Interviewer: The target is the molybdopterin synthase sulfur carrier subunit from Pseudomonadota: MSTKAVTDTVVPASNSNSIKVLFFARLREKMGFSEVNFALSQAVTVADLQVLLGEQYPHFFDLPQPILVAVNQEFAGPEQLIAIGDEVAFFPPVTGG

The starting antibody Fv, numbered sequentially along each chain, is: VH: QVQLVQSGAEVKKPGASVKVSCKAFGYTFIDHTMHWVRQAPGQGLEWVGWIYPKTGYANYAQKFQGRVTMTRDTSISTAYMELSRLRSDDTAVYYCARRMEGGPGFDIWGQGTMVTVSS VL: DIQMTQSPSSVSASVGDRVTIACRASESIDKMLNWYQQRPGKAPQLLIYAADTLHSGVPSRFSGSGSGTDFTLTINSLQPEDFATYYCQQAHTGPRTFGGGTKLEIK

Structure prediction before any mutation:
Amino acid sequence: MSTKAVTDTVVPASNSNSIKVLFFARLREKMGFSEVNFALSQAVTVADLQVLLGEQYPHFFDLPQPILVAVNQEFAGPEQLIAIGDEVAFFPPVTGG
Amino acid sequence: QVQLVQSGAEVKKPGASVKVSCKAFGYTFIDHTMHWVRQAPGQGLEWVGWIYPKTGYANYAQKFQGRVTMTRDTSISTAYMELSRLRSDDTAVYYCARRMEGGPGFDIWGQGTMVTVSS
Amino acid sequence: DIQMTQSPSSVSASVGDRVTIACRASESIDKMLNWYQQRPGKAPQLLIYAADTLHSGVPSRFSGSGSGTDFTLTINSLQPEDFATYYCQQAHTGPRTFGGGTKLEIK
């Protein structure tokens, strides 16, 4: 199933204080969408963002672990700050299976 | 020993504001999001919104957007919900409830705060 | 918003009976459904989360099932303390929605 269609994108009413959140592979399938603009009024860590995402999109709680995170296309750890305008991607680790 | 203790009943006139407190005991307050749910007399449960105490980030049901503010004071492990421009149909018991570790359920609830709005 | 419809709205039963309460979602919520019990004058209490996982300390006579749009709470061997109102709650979206409740009355 393609995730590039407009109907696959969960986009709330846009505002200037947001980040772009992307989900890939089986994470996208579990979430039911490939991207969303997520409102933030201040910087948060990667770990904090995951809590916020889980509250807004509760299937986040069910994502298979481990989950890898990239901020602006660079691997990021849980303590890395995310600023307004950043792009944050969630994806599973590369496997041989 | 894990519990949420809420402030006492309030009687308000239409147009006023009310601020309900919810103090956490027995767990690390900043580790769990806090939800607010209300129940009008004889009616079902209605979700109001949530706050993440660590960051103060909050999100509200559209119905309450612009009239509700959720805050917290992490130094006393207390969450607050303030509802402004009260109307008679805001009369309800207001509950705080924490989201459980590792799941989507609300596993600990406060005892509720009755807010009565009458002329 | 996802609408949650509970049925029946009320039910009368005797101690020892098996009671089944249904909850239907307006669109698929996978297994993202919680059940709460509310005794008169008390706050709700979590019974089951994620459709079928029994919360710690809840008696085993309670069970949940379902996925997608149709969900069921079952109480086997009804006890006097089970007199309460039961609510389902979808947790598939950020804005949580509750069913209208099912009031269980003991005959």

Designer: Every structure and binding outcome here is a model's prediction, not an experimental measurement.

Interviewer: What does light D30N, in CDR-L1, do?

Designer: Predicted binding is about the same, so the start remains the running best. Asparagine rests against target H59 as aspartate does, suggesting that this contact needs no negative charge. Elsewhere, heavy Y57 shifts its hydrogen bonding from target A39 to S41 and Q42.

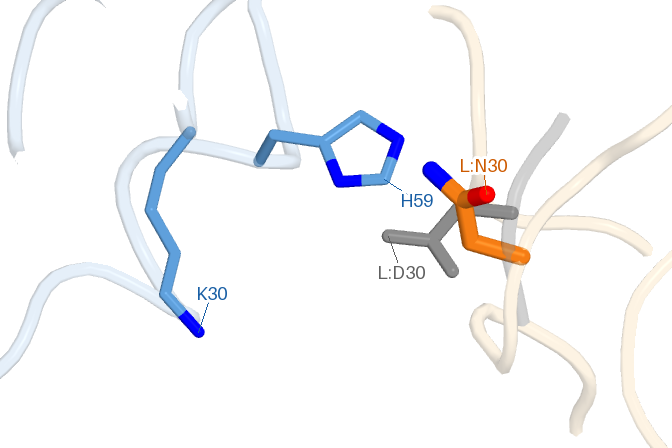
Light D30N near target K30 and H59, with the old side chain gray, the new one orange and target residues blue. Dashes in these pictures mark polar contacts in a single prediction; the description keeps to bonds found in a majority of the models.

Interviewer: And heavy Y52L, in CDR-H2?

Designer: It is predicted to weaken binding. Tyrosine lies against target D48, V51 and L52 and hydrogen-bonds to D48. Leucine keeps the hydrophobic contacts but no longer reaches D48, which may explain the loss.

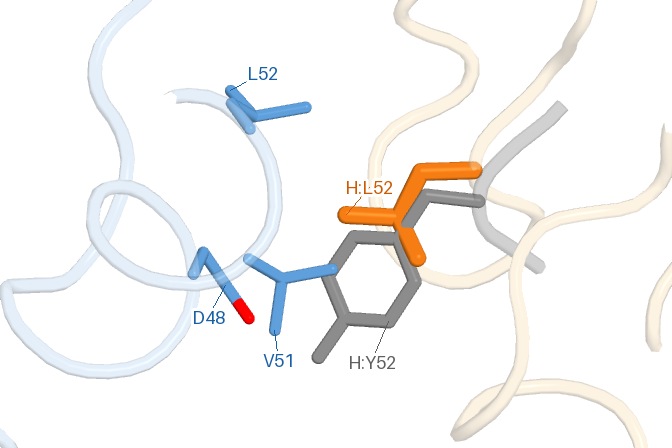
Heavy Y52L beside target D48, V51 and L52.

Interviewer: What about heavy T33N with heavy Y52F?

Designer: That design is predicted to bind far more weakly. In the running best, heavy T33 hydrogen-bonds to target E55, and heavy Y52 to target D48. Phenylalanine lacks the hydroxyl, and asparagine has a different hydrogen-bonding geometry from threonine. The model cannot place this variant reliably, though, and the pair alone cannot show which matters.

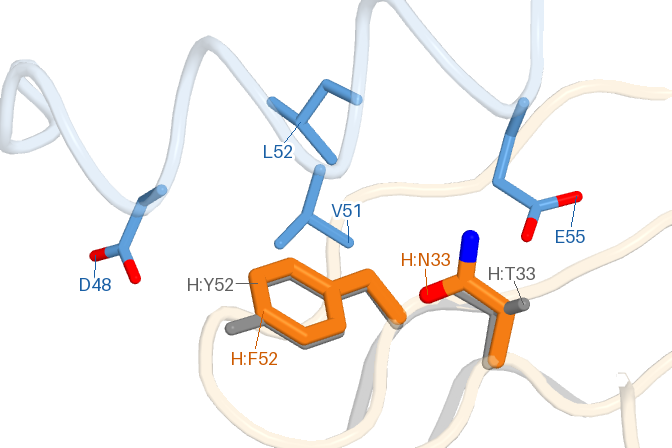
Heavy Y52F and T33N, laid onto the earlier pose, with target D48, V51, L52 and E55.

Interviewer: How does heavy T33R fare on its own?

Designer: The calculation strongly disfavors it, and no dependable complex emerges. Arginine might seem a natural partner for target E55, but threonine already fits closely there, and heavy R99 and light R96 supply salt bridges. Another long, positive side chain probably crowds the site.

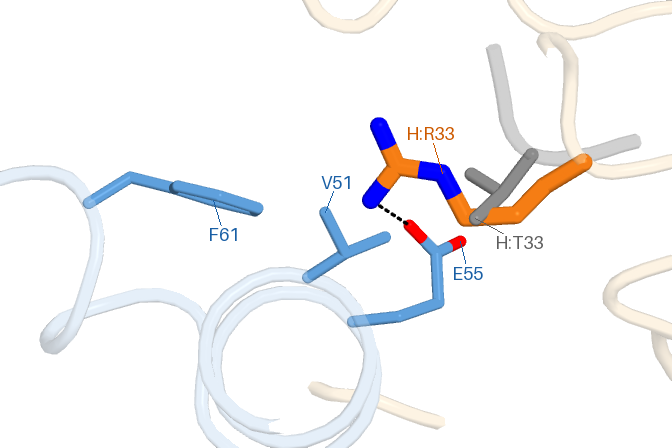
Heavy T33R with target V51, E55 and F61.

Interviewer: Suppose heavy T55Y and R99W come with light H92E and R96H?

Designer: The result is a much poorer predicted binder. It replaces both arginines that pair with target E55, along with the threonine contacting target Q42 and D48 and the histidine bonded to target H59. Lost charge pairing is a plausible cause, but the pose is uncertain and no substitution is isolated.

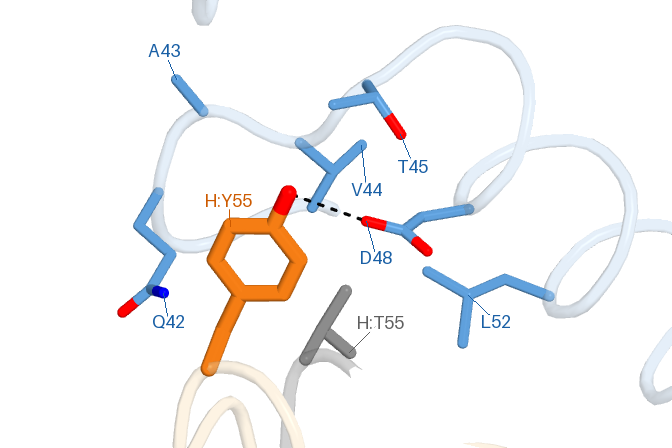
Heavy T55Y among target Q42, A43, V44, T45, D48 and L52.

Interviewer: And heavy H35N and R99W with light M32L and G94H?

Designer: This is also predicted to bind far worse, with no trustworthy placement. The original heavy residues both engage target E55, light M32 lies against target P58 and H59, and light G94 bonds backbone to backbone with target Q56. Disturbing the partners of E55 may again be costly, although any of these substitutions could contribute.

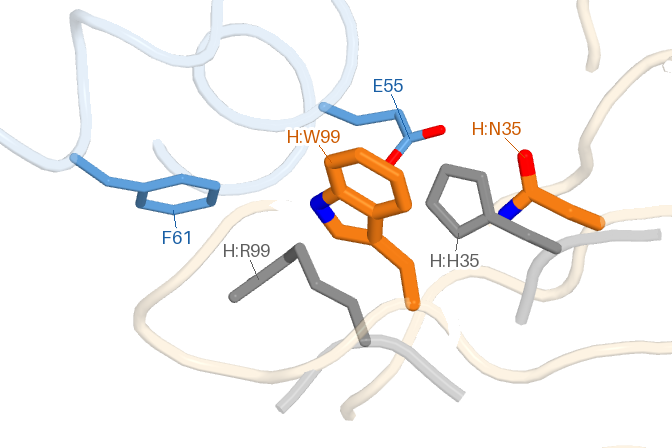
Heavy R99W and H35N with target E55 and F61.

Interviewer: What happens with heavy Y52K, T55H and G103A plus light G94R?

Designer: Together they are predicted to weaken binding greatly. Lysine could in principle pair with target D48, but it removes the ring covering target V51 and L52, while replacing glycines restricts the loops. These remain possibilities, since the modelled complex is too uncertain to reveal new contacts.

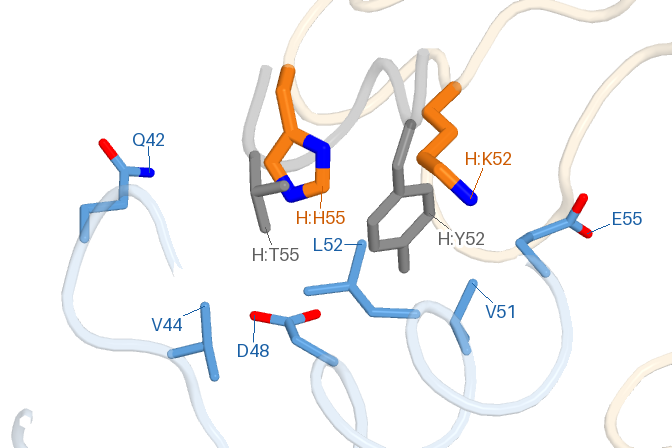
Heavy Y52K and T55H near target Q42, V44, D48, V51, L52 and E55.

Interviewer: What does heavy Y57I, in CDR-H2, do?

Designer: It is predicted to bind far more tightly and becomes the running best. Tyrosine contacts target F38, L40 and L52 and hydrogen-bonds to the backbone of target A39. Isoleucine keeps L52, gives up the others and settles against target Q42. A compact, branched side chain may let the loop seat more comfortably, but the contacts alone do not explain so large a gain.

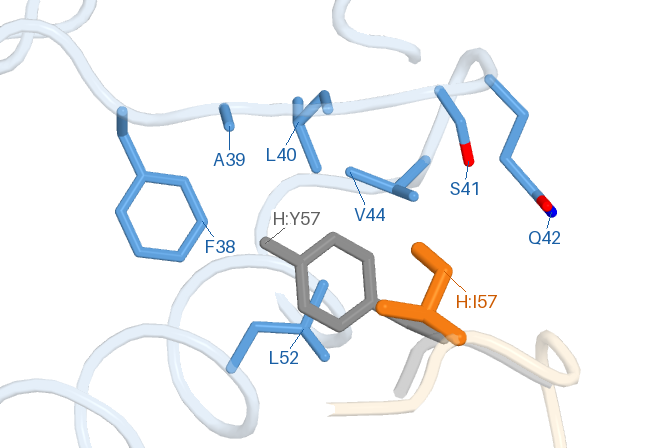
Heavy Y57I with target F38, A39, L40, S41, Q42, V44 and L52.

Interviewer: From there, how about heavy W50N?

Designer: That design is predicted to bind worse. Tryptophan's broad ring spans target L52 and E55, whereas asparagine only grazes E55. The salt bridge from light R96 to target E55 also disappears, so the ring may both cover the helix and support its neighbors.

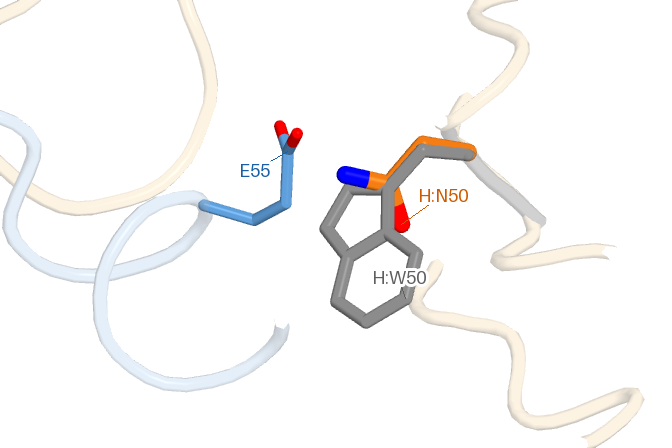
Heavy W50N near target E55, with the old binder laid onto the new pose.

Interviewer: And heavy H32Y with heavy M34I, in CDR-H1?

Designer: The pair is favored by the calculation and is carried forward. Neither position touches the target consistently, before or after. Elsewhere, heavy P104 gains contact with target F61, while light R96 loses its salt bridge to target E55. An indirect effect on loop shape is plausible, but neither substitution can take the credit alone.

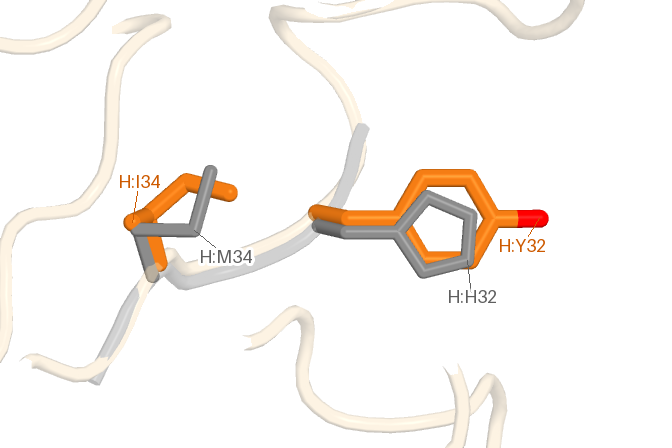
Heavy H32Y and M34I, with no target residue close enough to draw.

Interviewer: What about heavy K54R with heavy T55V?

Designer: Predicted binding hardly changes, and the running best stays. Arginine keeps lysine's salt bridge to target D48, though not its close packing. Valine loses threonine's backbone hydrogen bond with target Q42 and only brushes target Q42, V44 and D48. Heavy P104 also leaves target F61. These losses appear tolerable in this combination.

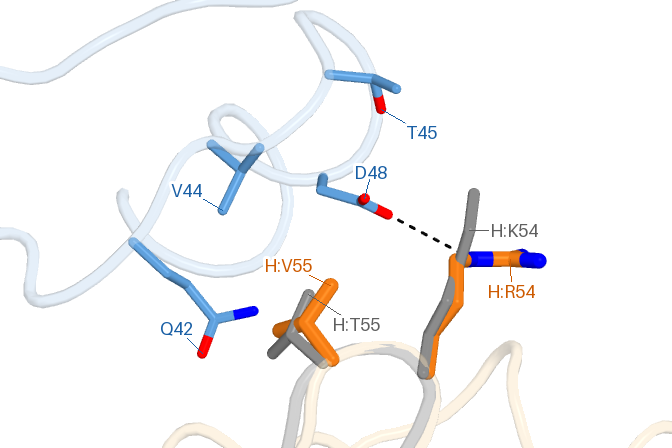
Heavy T55V and K54R beside target Q42, V44, T45 and D48.

Interviewer: And heavy K54R, G103K and G105A with light P95T?

Designer: This is a better predicted binder, and all four enter the running best. Heavy R54 keeps the salt bridge to target D48. Heavy K103 skims target F61, as glycine did, and now D62 too, while heavy 105 and light 95 still make no lasting contact. Heavy P104 gains target P58, and light R96 regains its salt bridge to target E55. The CDR3 loops may sit better, though the responsible substitution is unclear.

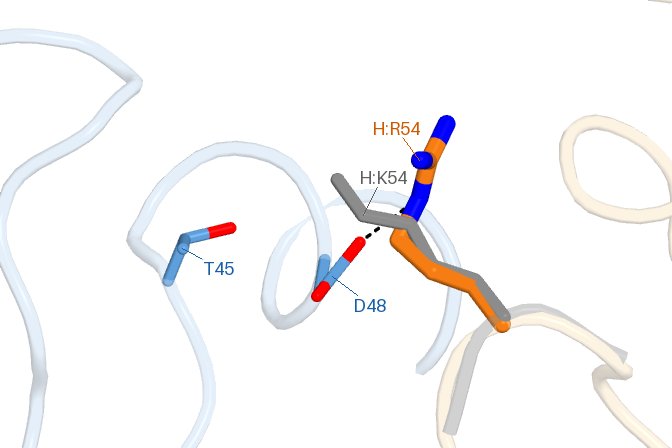
Heavy K54R with target T45 and D48.

Interviewer: How do heavy T33H and G102D fare with light A91W and T93I?

Designer: They are predicted to weaken binding sharply. Heavy H33 presses against target V51 and E55 without threonine's hydrogen bond, and light W91 meets target P58 more fully than alanine. Heavy 102 and light 93 remain marginal. The pose shifts, separating heavy P104 from target P58 and light H92 from target H59, although light D30 gains a hydrogen bond to H59. Added bulk may be displacing the binder.

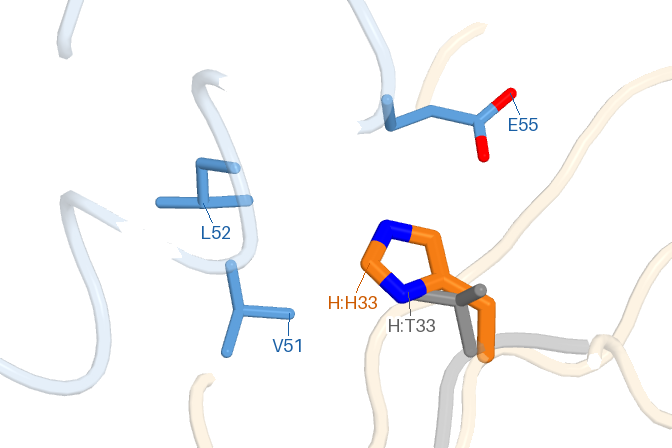
Heavy T33H beside target V51, L52 and E55.

Interviewer: What about heavy Y52F with light G94R?

Designer: The design is predicted to bind about equally well and is not kept. Phenylalanine loses the hydrogen bond to target D48 but still covers D48, V51 and L52. Light R94 trades the backbone bond with target Q56 for packing. Heavy R54 also nestles against target D48, and light D30 bonds to target H59. Set beside the leucine result, this suggests the ring at heavy 52 matters more than its hydroxyl.

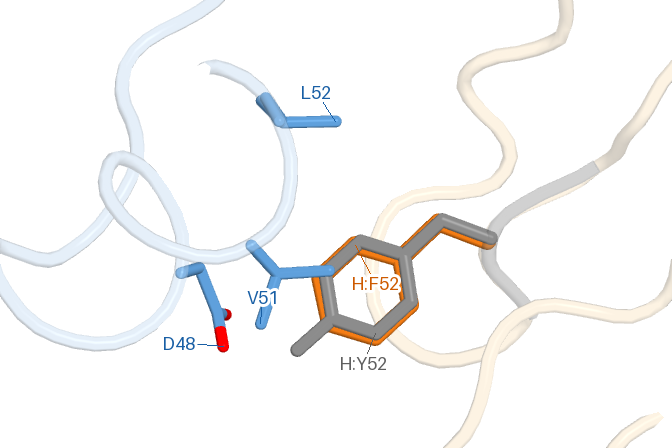
Heavy Y52F with target D48, V51 and L52.

Interviewer: And light T93I with light G94R?

Designer: The calculation shows no real preference, so the running best stands. Threonine only grazes target Q56 and P58, whereas isoleucine leans on target Y57. Arginine lies against target Q56 and here keeps the backbone bond. Light H92 loses target H59 as light D30 gains a hydrogen bond to it, so gains and losses may cancel.

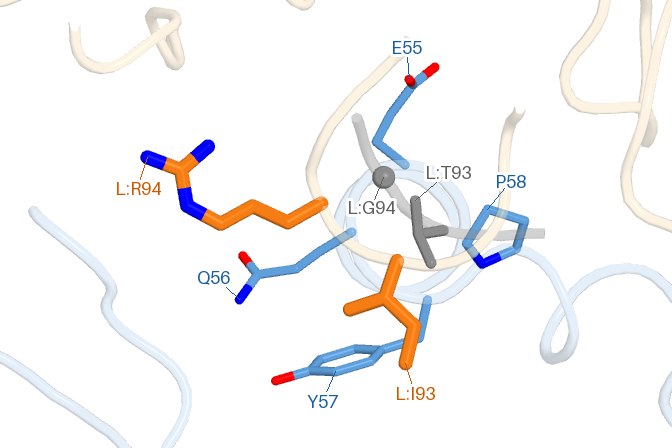
Light G94R and T93I near target E55, Q56, Y57 and P58.

Interviewer: What does light T93V do alone?

Designer: It leaves predicted binding essentially unchanged and is set aside. Valine also reaches target Y57, and light D30 again replaces light H92 as the hydrogen-bond partner of target H59. Heavy P104 loses target F61, perhaps offsetting the new hydrophobic contact.

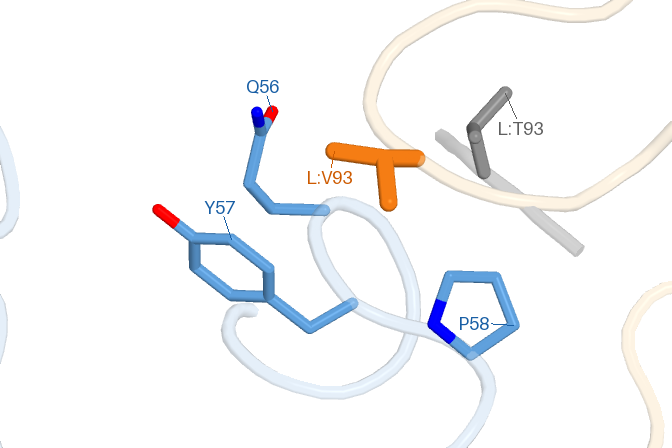
Light T93V with target Q56, Y57 and P58.

Interviewer: How about heavy R54Y and P104I with light D30Y and A91L?

Designer: That combination is heavily disfavored by the calculation. It removes the charge facing target D48 and the proline resting on target P58 and F61, and enlarges the light residues beside target H59 and P58. Lost charge pairing and crowding are both plausible, but there is no reliable pose to distinguish them.

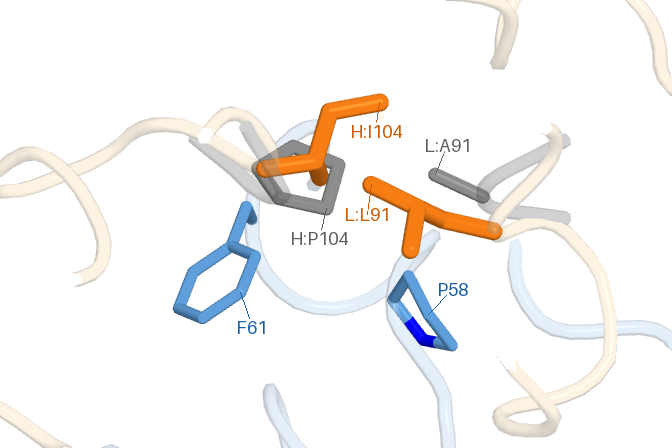
Heavy P104I and light A91L, laid onto the earlier pose, with target P58 and F61.

Interviewer: And light T93W?

Designer: It is predicted to bind about as tightly as the running best, so threonine stays. Tryptophan extends to target F33 and Y57, and light D30 gains a hydrogen bond to target H59. However, heavy P104 no longer rests on target F61, nor light H92 on H59. Extra contact at this edge again seems to cost contact elsewhere.

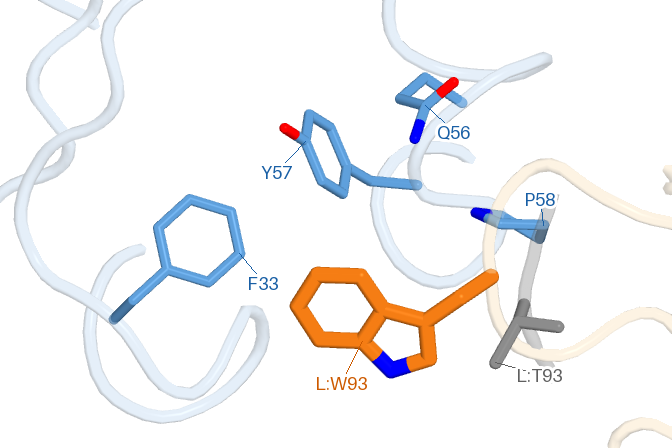
Light T93W among target F33, Q56, Y57 and P58.

Interviewer: Which design is best overall?

Designer: The one carrying heavy H32Y, M34I, K54R, Y57I, G103K and G105A with light P95T. It is predicted to bind far more tightly than the start, with a confidently modelled interface. Its sequence is: VH: QVQLVQSGAEVKKPGASVKVSCKAFGYTFIDYTIHWVRQAPGQGLEWVGWIYPRTGIANYAQKFQGRVTMTRDTSISTAYMELSRLRSDDTAVYYCARRMEGKPAFDIWGQGTMVTVSS VL: DIQMTQSPSSVSASVGDRVTIACRASESIDKMLNWYQQRPGKAPQLLIYAADTLHSGVPSRFSGSGSGTDFTLTINSLQPEDFATYYCQQAHTGTRTFGGGTKLEIK

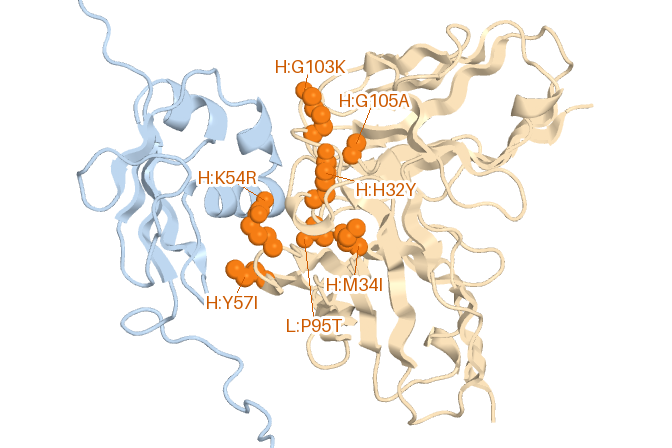
The whole final complex, with the target pale blue, the binder pale orange and side chains that differ from the start as orange spheres.

Interviewer: So what does this target want from a binder?

Designer: The predictions favor surrounding target E55 with hydrogen bonds from heavy T33 and H35 and positive charge from heavy R99 and light R96. Beside these, they favor aromatic rings at heavy 50 and 52 over the helix bearing target V51 and L52, and lysine or arginine at heavy 54 facing target D48. Isoleucine at heavy 57, against target Q42 and L52, gives the clearest predicted gain from a single substitution.

Across the site, the favored design sets heavy P104 and light M32 against the target patch of P58, H59 and F61, with light D30 and H92 also meeting H59. Loop substitutions with little direct contact can help, at least in combination. Light 93 accepts varied hydrophobic side chains, and light 94 accepts arginine in the pairs tried, without predicted benefit.

The predictions argue against a bulky residue at heavy 33, against trading the rings at heavy 50 or 52 for smaller side chains, and against combinations that strip target E55 of its partners or add bulk around target P58.